Substitutions in an antibody Fv designed against a Streptomyces LysR family transcriptional regulator

Target, the LysR family regulator (possibly a single domain): MELRSLRHFSALAETLNFRVAAEHLHLTQPALTRSIAALERELGVQLFDRDKRHVALTADGAELLERAGEVLADAERLPPPPRG

Starting Fv, numbered sequentially along each chain: VH: QVQLVQSGAEVKKPGSSVKVSCKASGYTFTRYAINWVRQAPGQGLEWMGEIGIRSDRTYYNEKFKAKATITADKSTSTAYMELSSLRSEDTAVYYCARDTPSSPGVMDYWGQGTTVTVSS VL: DIQMTQSPSSLSASVGDRVTITCRASQDINGLLNWYQQKPGKAPKLLIYYADDLDSGVPSRFSGSGSGTDFTFTISSLQPEDIATYFCQQSDDDTDTFGGGTKVEIK

Folding the sequences together gives this model.
Amino acid sequence: MELRSLRHFSALAETLNFRVAAEHLHLTQPALTRSIAALERELGVQLFDRDKRHVALTADGAELLERAGEVLADAERLPPPPRG
Amino acid sequence: QVQLVQSGAEVKKPGSSVKVSCKASGYTFTRYAINWVRQAPGQGLEWMGEIGIRSDRTYYNEKFKAKATITADKSTSTAYMELSSLRSEDTAVYYCARDTPSSPGVMDYWGQGTTVTVSS
Amino acid sequence: DIQMTQSPSSLSASVGDRVTITCRASQDINGLLNWYQQKPGKAPKLLIYYADDLDSGVPSRFSGSGSGTDFTFTISSLQPEDIATYFCQQSDDDTDTFGGGTKVEIK
Repeated sequence: MELRSLRHFSALAETLNFRVAAEHLHLTQPALTRSIAALERELGVQLFDRDKRHVALTADGAELLERAGEVLADAERLPPPPRG
Repeated sequence: QVQLVQSGAEVKKPGSSVKVSCKASGYTFTRYAINWVRQAPGQGLEWMGEIGIRSDRTYYNEKFKAKATITADKSTSTAYMELSSLRSEDTAVYYCARDTPSSPGVMDYWGQGTTVTVSS
Repeated sequence: DIQMTQSPSSLSASVGDRVTITCRASQDINGLLNWYQQKPGKAPKLLIYYADDLDSGVPSRFSGSGSGTDFTFTISSLQPEDIATYFCQQSDDDTDTFGGGTKVEIK
């Protein structure tokens, strides 16, 4: 699981709107959708309940959001990884 | 295996109503939306509306807002669409279709269709 | 509502031919366009979603491309089992809309 996937997840969880989240991330909507789908497959859980007009976190999504906030905050305090 | 099994064909008189069922199996019913799409004889597809099963929120195409009522029963994993005040132009095949949870608006599995014939 | 103009309305081609179908949206739909196949007497089946992603189990002879308002569906080598009507559908706004369909036949 990559930090980028957590950032995409967090942006969607905060906005609950694919178009707005994609704009914030400088991605297309299909690109964000694919990233979220890939994360859900990797974790084996659905993170969002969705229909055309309403996006909401599932219970698993809410749990991940709490942990993602901690992981992303910790990652921002780390020096950039060495380039090999 | 994901399946959507719809109720059987109906022949109705003008002015009556009909309720079409769509029983889902092979997946977690509450995690997906169900769409309803109609196809009049020899014609294309028209989206009628959608129900988010977990939220119990419904969304309708304005064209069908006064015609159709979409509901679901979580305990039986079944979605329903009731058509009221039937007219001959309501003769069509009616499909239910599952909306994929990762890609809103993408209908990845479809029921077999229910033919509703309205004749006097 | 977003209007979807699909062309051609029908076509005849030989087995092995390349077949191309187009859809044009009345406004930019942000790549949120899907393609369905409907064989005679059967329900539609999803082939391609979000312009160019093949659904699981769909043969690689099917492909999609496009962006903005203009989208293309291609069958690289037409097979007898591909006789069907093909529909595009946009999912960008509050009301899904389908193209008028393209009936594909073998001559």

All structures and effects on binding were computed, and none was tested experimentally.

1. For VH Arg31 to Met, VH Tyr59 to His and VL Asp96 to Asn, the predicted result was a large setback from the starting design. Originally, VH Arg31 contacted target Gln46, VH Tyr59 hydrogen-bonded to target Asp51, and VL Asp96 formed a salt bridge with target Lys52. The variant could not be placed reliably on the target, so its contacts were unknown.

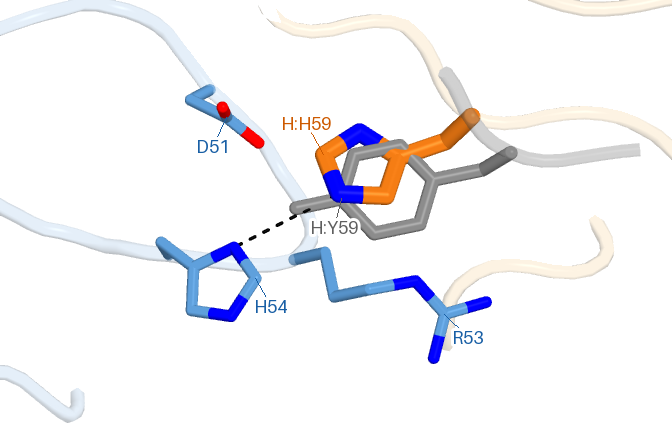
VH Tyr59 to His with target Asp51, Arg53 and His54 (old side chain gray, new orange, target residues blue). These views use one predicted model apiece and draw its polar contacts as dashes; the discussion ignores those that don't recur across predictions.

2. Computationally, the Fv carrying VH Tyr59 to Trp and VL Asp96 to Gln bound very unfavorably compared with the current lead, still the starting design. No dependable binding geometry emerged. As in variant 1, a neutral amide replaced the carboxylate paired with target Lys52, a plausible cost, although both variants also changed VH Tyr59.

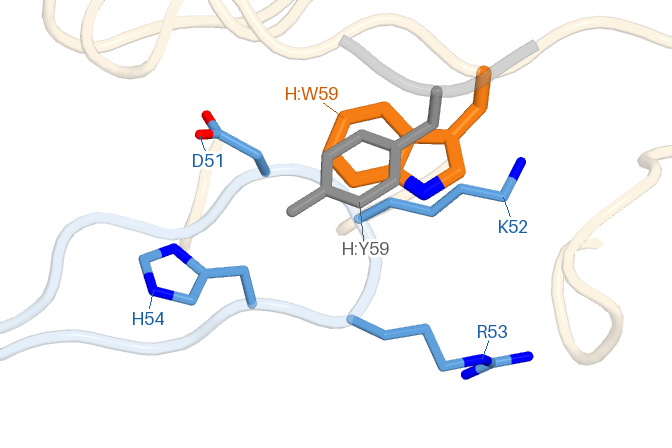
VH Tyr59 to Trp with target Asp51, Lys52, Arg53 and His54.

3. After VL Gly31 to Tyr and VL Asp53 to Lys, predicted binding was much weaker. The glycine had grazed target Pro30, and the aspartate had formed a salt bridge with target Arg34. The variant's placement was uncertain, but the lysine may have been repelled by that arginine, or the bulky tyrosine may have lacked room.

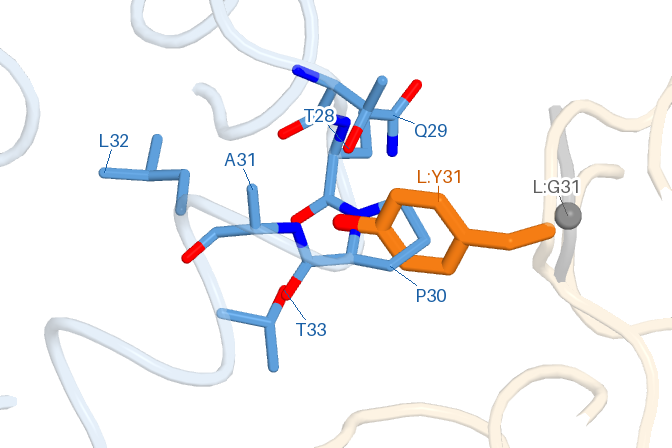
VL Gly31 to Tyr, superposed on the earlier design's pose, with target Gln29, Pro30 and Thr33.

4. The variant with VH Arg31 to Phe, VH Arg54 to Val and VH Tyr59 to Met was predicted to be a far worse binder than the current lead. Its position on the target was unresolved. The hydrophobic replacements could preserve neither the salt bridge from VH Arg54 to target Asp49 nor the tyrosine's hydrogen bond to target Asp51, which may have contributed.

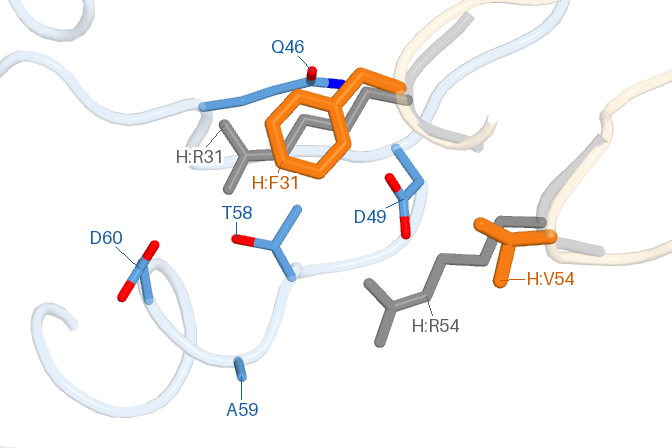
VH Arg31 to Phe and VH Arg54 to Val, superposed on the earlier design's pose, with target Gln46 and Asp49.

5. With VH Gly52 to Asn and VH Ser103 to Phe, modeled engagement with the target intensified. Both original residues had made only marginal contact. In CDR-H2, the asparagine donated a hydrogen bond to target Asp51, while in CDR-H3 the phenylalanine lay against the target helix at Thr33, Arg34 and Ala37. VH Ser102 also gained a backbone hydrogen bond to target Arg50, although VH Arg31 and VH Arg54 lost packing. Either larger side chain may have helped by filling unused space. This variant became the current lead.

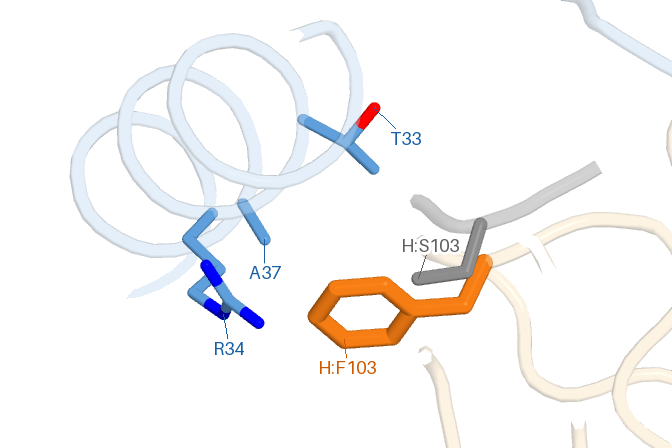
VH Ser103 to Phe with target Thr33, Arg34 and Ala37.

6. Once VH Ala33 to Ile and VH Pro104 to Val were introduced, the predicted interaction strengthened. The isoleucine in CDR-H1 reached target Asp51, whereas the alanine had made no consistent contact. The valine retained the proline's contact with target Arg50 and also touched Asp51, suggesting that the two branched side chains fitted this strand more closely. VH Glu50 exchanged a hydrogen bond to the backbone of target Lys52 for a salt bridge with that residue. Both substitutions were carried forward.

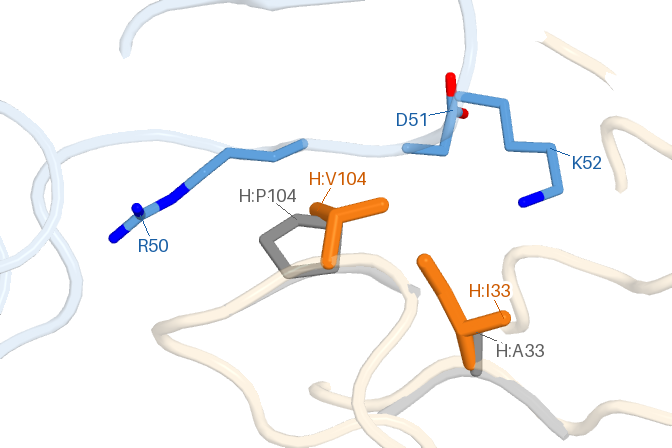
VH Pro104 to Val and VH Ala33 to Ile with target Arg50, Asp51 and Lys52.

7. For VH Arg54 to Ile, VH Val104 to Pro and VL Asp94 to Lys, the prediction was a major setback. The lysine abolished the salt bridge to target Arg53 and put a positive charge beside a basic loop, a likely penalty. The restored proline lost the valine's contact with target Asp51, and packing by neighboring VH residues on Asp51 and Lys52 also diminished. VH position 54 remained peripheral.

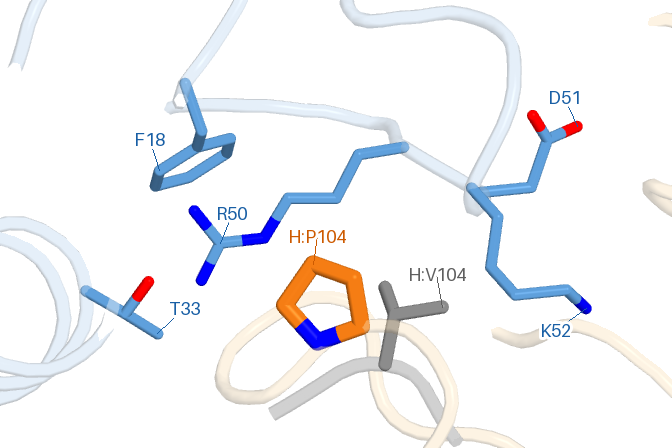
VH Val104 to Pro with target Arg50, Asp51 and Lys52.

8. In the models, the Fv carrying VH Asn52 to Ser, VL Gly31 to Glu and VL Asp96 to Thr bound far less favorably than the current lead. The shorter serine lacked the asparagine's hydrogen bonds to target Asp49 and Asp51, and the threonine lost the salt bridge to target Lys52. New contacts, including that of the glutamate with target Pro30, apparently failed to compensate.

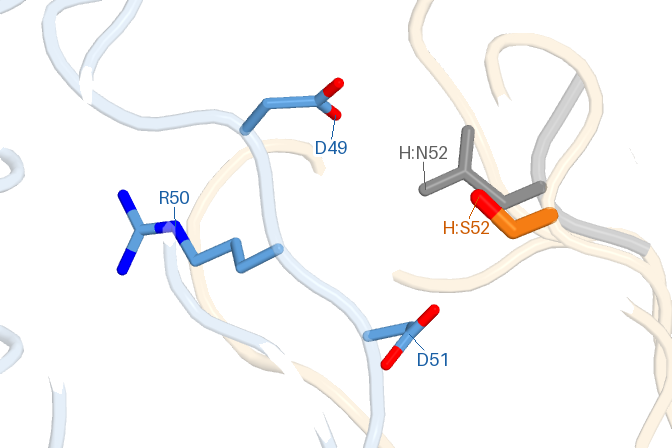
VH Asn52 to Ser with target Asp49, Arg50 and Asp51.

9. After VH Pro101 to Val and VH Ser102 to Leu, computed binding was about the same. The valine packed against target Asp49 and Arg50, where the proline had only brushed Arg50. The leucine kept the backbone hydrogen bond to target Arg50 and settled into a largely nonpolar patch formed by Phe18, Ile36, Ala37 and Glu40. These added contacts left the neutral outcome unexplained, and the lead was unchanged.

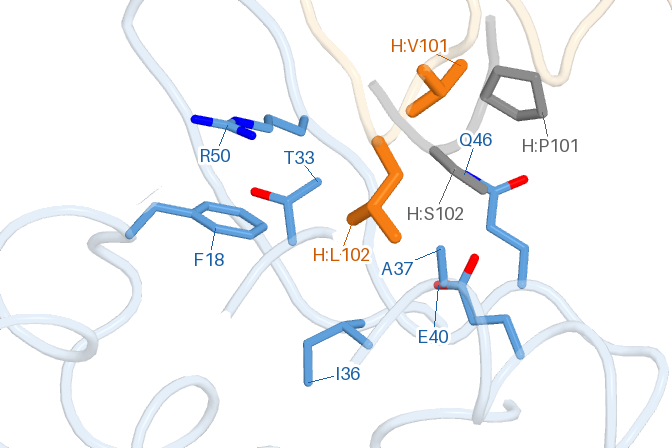
VH Ser102 to Leu and VH Pro101 to Val with target Phe18, Ile36, Ala37, Glu40 and Arg50.

10. The variant with VH Tyr59 to Thr and VH Pro101 to Val was predicted to bind about as well as the current lead. The threonine kept contact with target Arg53 but lost the tyrosine's hydrogen bond to Asp51, which thus appeared dispensable here. The valine contacted target Gln46 and made a backbone hydrogen bond to Arg50, possibly offsetting that loss. Neither substitution was adopted.

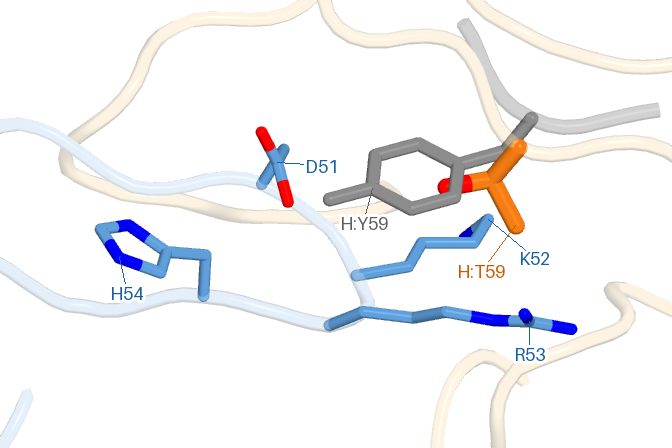
VH Tyr59 to Thr with target Asp51, Lys52, Arg53 and His54.

11. With VH Arg54 to Tyr, VH Val104 to His and VL Leu32 to Asn, modeled engagement faded. The tyrosine gained packing against target Asp49, but the histidine touched target Lys52 in place of Arg50 and Asp51, and the asparagine gave up the leucine's contact with target Pro30. Replacing these aliphatic side chains with polar ones probably loosened the fit. VH Glu50 also lost its salt bridge to target Lys52.

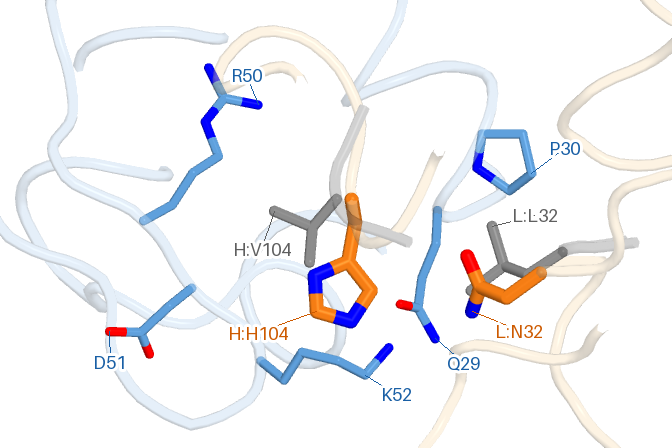
VH Val104 to His and VL Leu32 to Asn with target Gln29, Pro30, Arg50, Asp51 and Lys52.

12. Once VH Tyr59 to Thr, VH Ser102 to Leu and VL Asp55 to Glu were introduced, the computed interaction strengthened. The leucine again covered target Phe18, Ile36, Ala37 and Glu40, and the threonine rested against target Lys52 and Arg53. VL position 55 had no regular contact before or after. Burial of the leucine was a plausible benefit, but each VH substitution had been neutral alongside VH Val101, so none could be credited alone. All three entered the current lead.

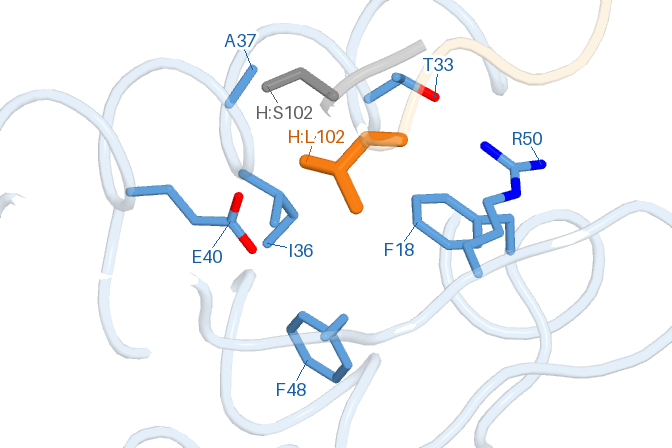
VH Ser102 to Leu with target Phe18, Ile36, Ala37, Glu40 and Arg50.

13. For VH Arg31 to Ser, VH Pro101 to Val and VL Asp52 to Asn, the predicted result was a setback. The serine, like the arginine, only skimmed target Gln46, and the valine added packing on Gln46 and Arg50. The asparagine lost the salt bridge to target Arg34, a likely cost given its similar shape but missing charge. Hydrogen bonds from VH Asn52 to target Asp51 and from VH Arg57 to target His54 also disappeared.

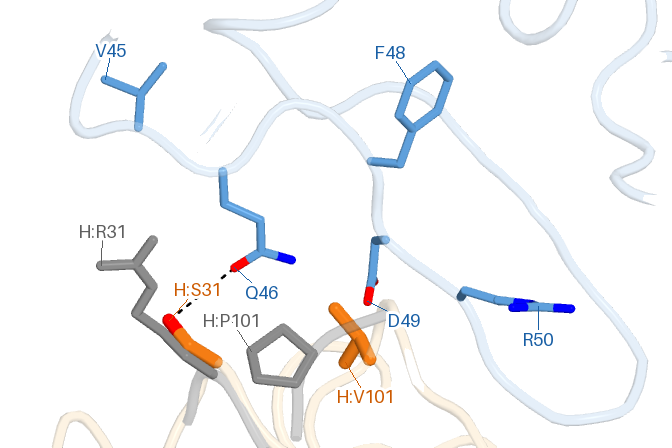
VH Pro101 to Val and VH Arg31 to Ser with target Gln46, Asp49 and Arg50.

14. Computationally, the Fv carrying VH Thr100 to Pro and VH Pro101 to Val bound comparably to the current lead, which was retained. Neither residue at VH position 100 made lasting contact. The valine gained packing against target Asp49 and Arg50, while VH Asn52 traded its hydrogen bond to target Asp51 for one to the Arg50 backbone. Gains and losses may have canceled.

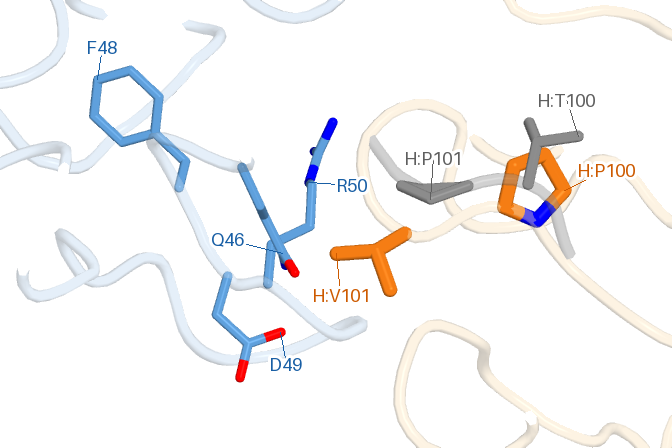
VH Pro101 to Val and VH Thr100 to Pro with target Gln46, Asp49 and Arg50.

15. After VH Arg31 to Asn, VL Tyr50 to Leu and VL Asp92 to Lys, predicted binding was markedly weaker. The lysine lost the salt bridge to target Arg19, and charge reversal was a likely contributor. The leucine kept contact with target Pro30 and gained Arg34 but lost Thr33, while VH position 31 stayed marginal. Packing of VH Leu102 on target Ile36 and of VL Leu32 on target Pro30 was also lost.

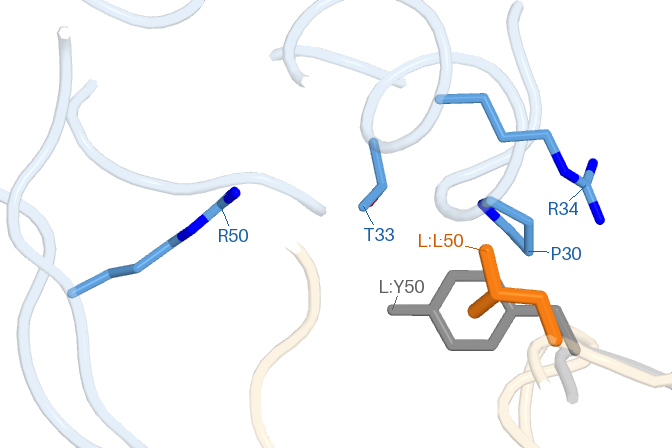
VL Tyr50 to Leu with target Pro30, Thr33 and Arg34.

The best design overall was variant 12: VH: QVQLVQSGAEVKKPGSSVKVSCKASGYTFTRYIINWVRQAPGQGLEWMGEINIRSDRTTYNEKFKAKATITADKSTSTAYMELSSLRSEDTAVYYCARDTPLFVGVMDYWGQGTTVTVSS VL: DIQMTQSPSSLSASVGDRVTITCRASQDINGLLNWYQQKPGKAPKLLIYYADDLESGVPSRFSGSGSGTDFTFTISSLQPEDIATYFCQQSDDDTDTFGGGTKVEIK

It combined the substitutions of variants 5, 6 and 12 and was predicted to bind far better than the starting Fv, with moderate confidence in the modeled interface.

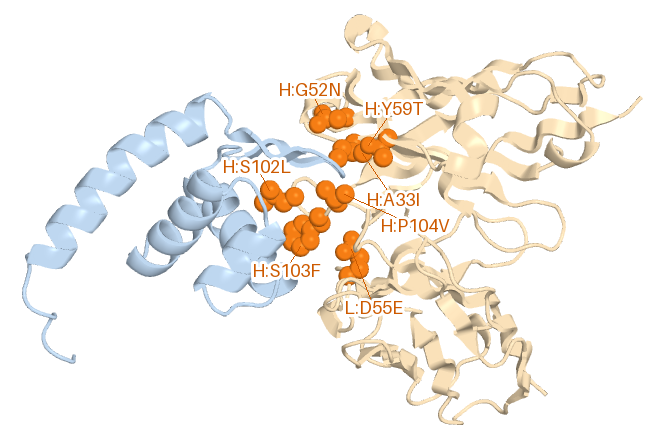
The final complex, with the target pale blue, the Fv pale orange and side chains differing from the start as orange spheres.

Overall, the predictions favored an acidic VL facing the basic target residues: VL Asp52 and Asp53 for Arg34, VL Asp92 for Arg19, VL Asp94 for Arg53, and VL Asp96 for Lys52. On the target's helices they favored nonpolar or aromatic packing, with VH Leu102 at Phe18 and Ile36, VH Phe103 at Thr33 and Ala37, and VL Leu32 and Tyr50 at Pro30. Around target Asp49 to Asp51, they favored a hydrogen-bond donor, VH Asn52, supported by the branched VH Ile33 and Val104. VH position 59 accepted the smaller threonine, while valine at VH position 101 added contact without evident benefit. Because substitutions were always combined, these preferences remained inferences. The most consistent warning was against neutralizing or reversing a salt-bridging VL aspartate, since every variant that did so was predicted to bind worse.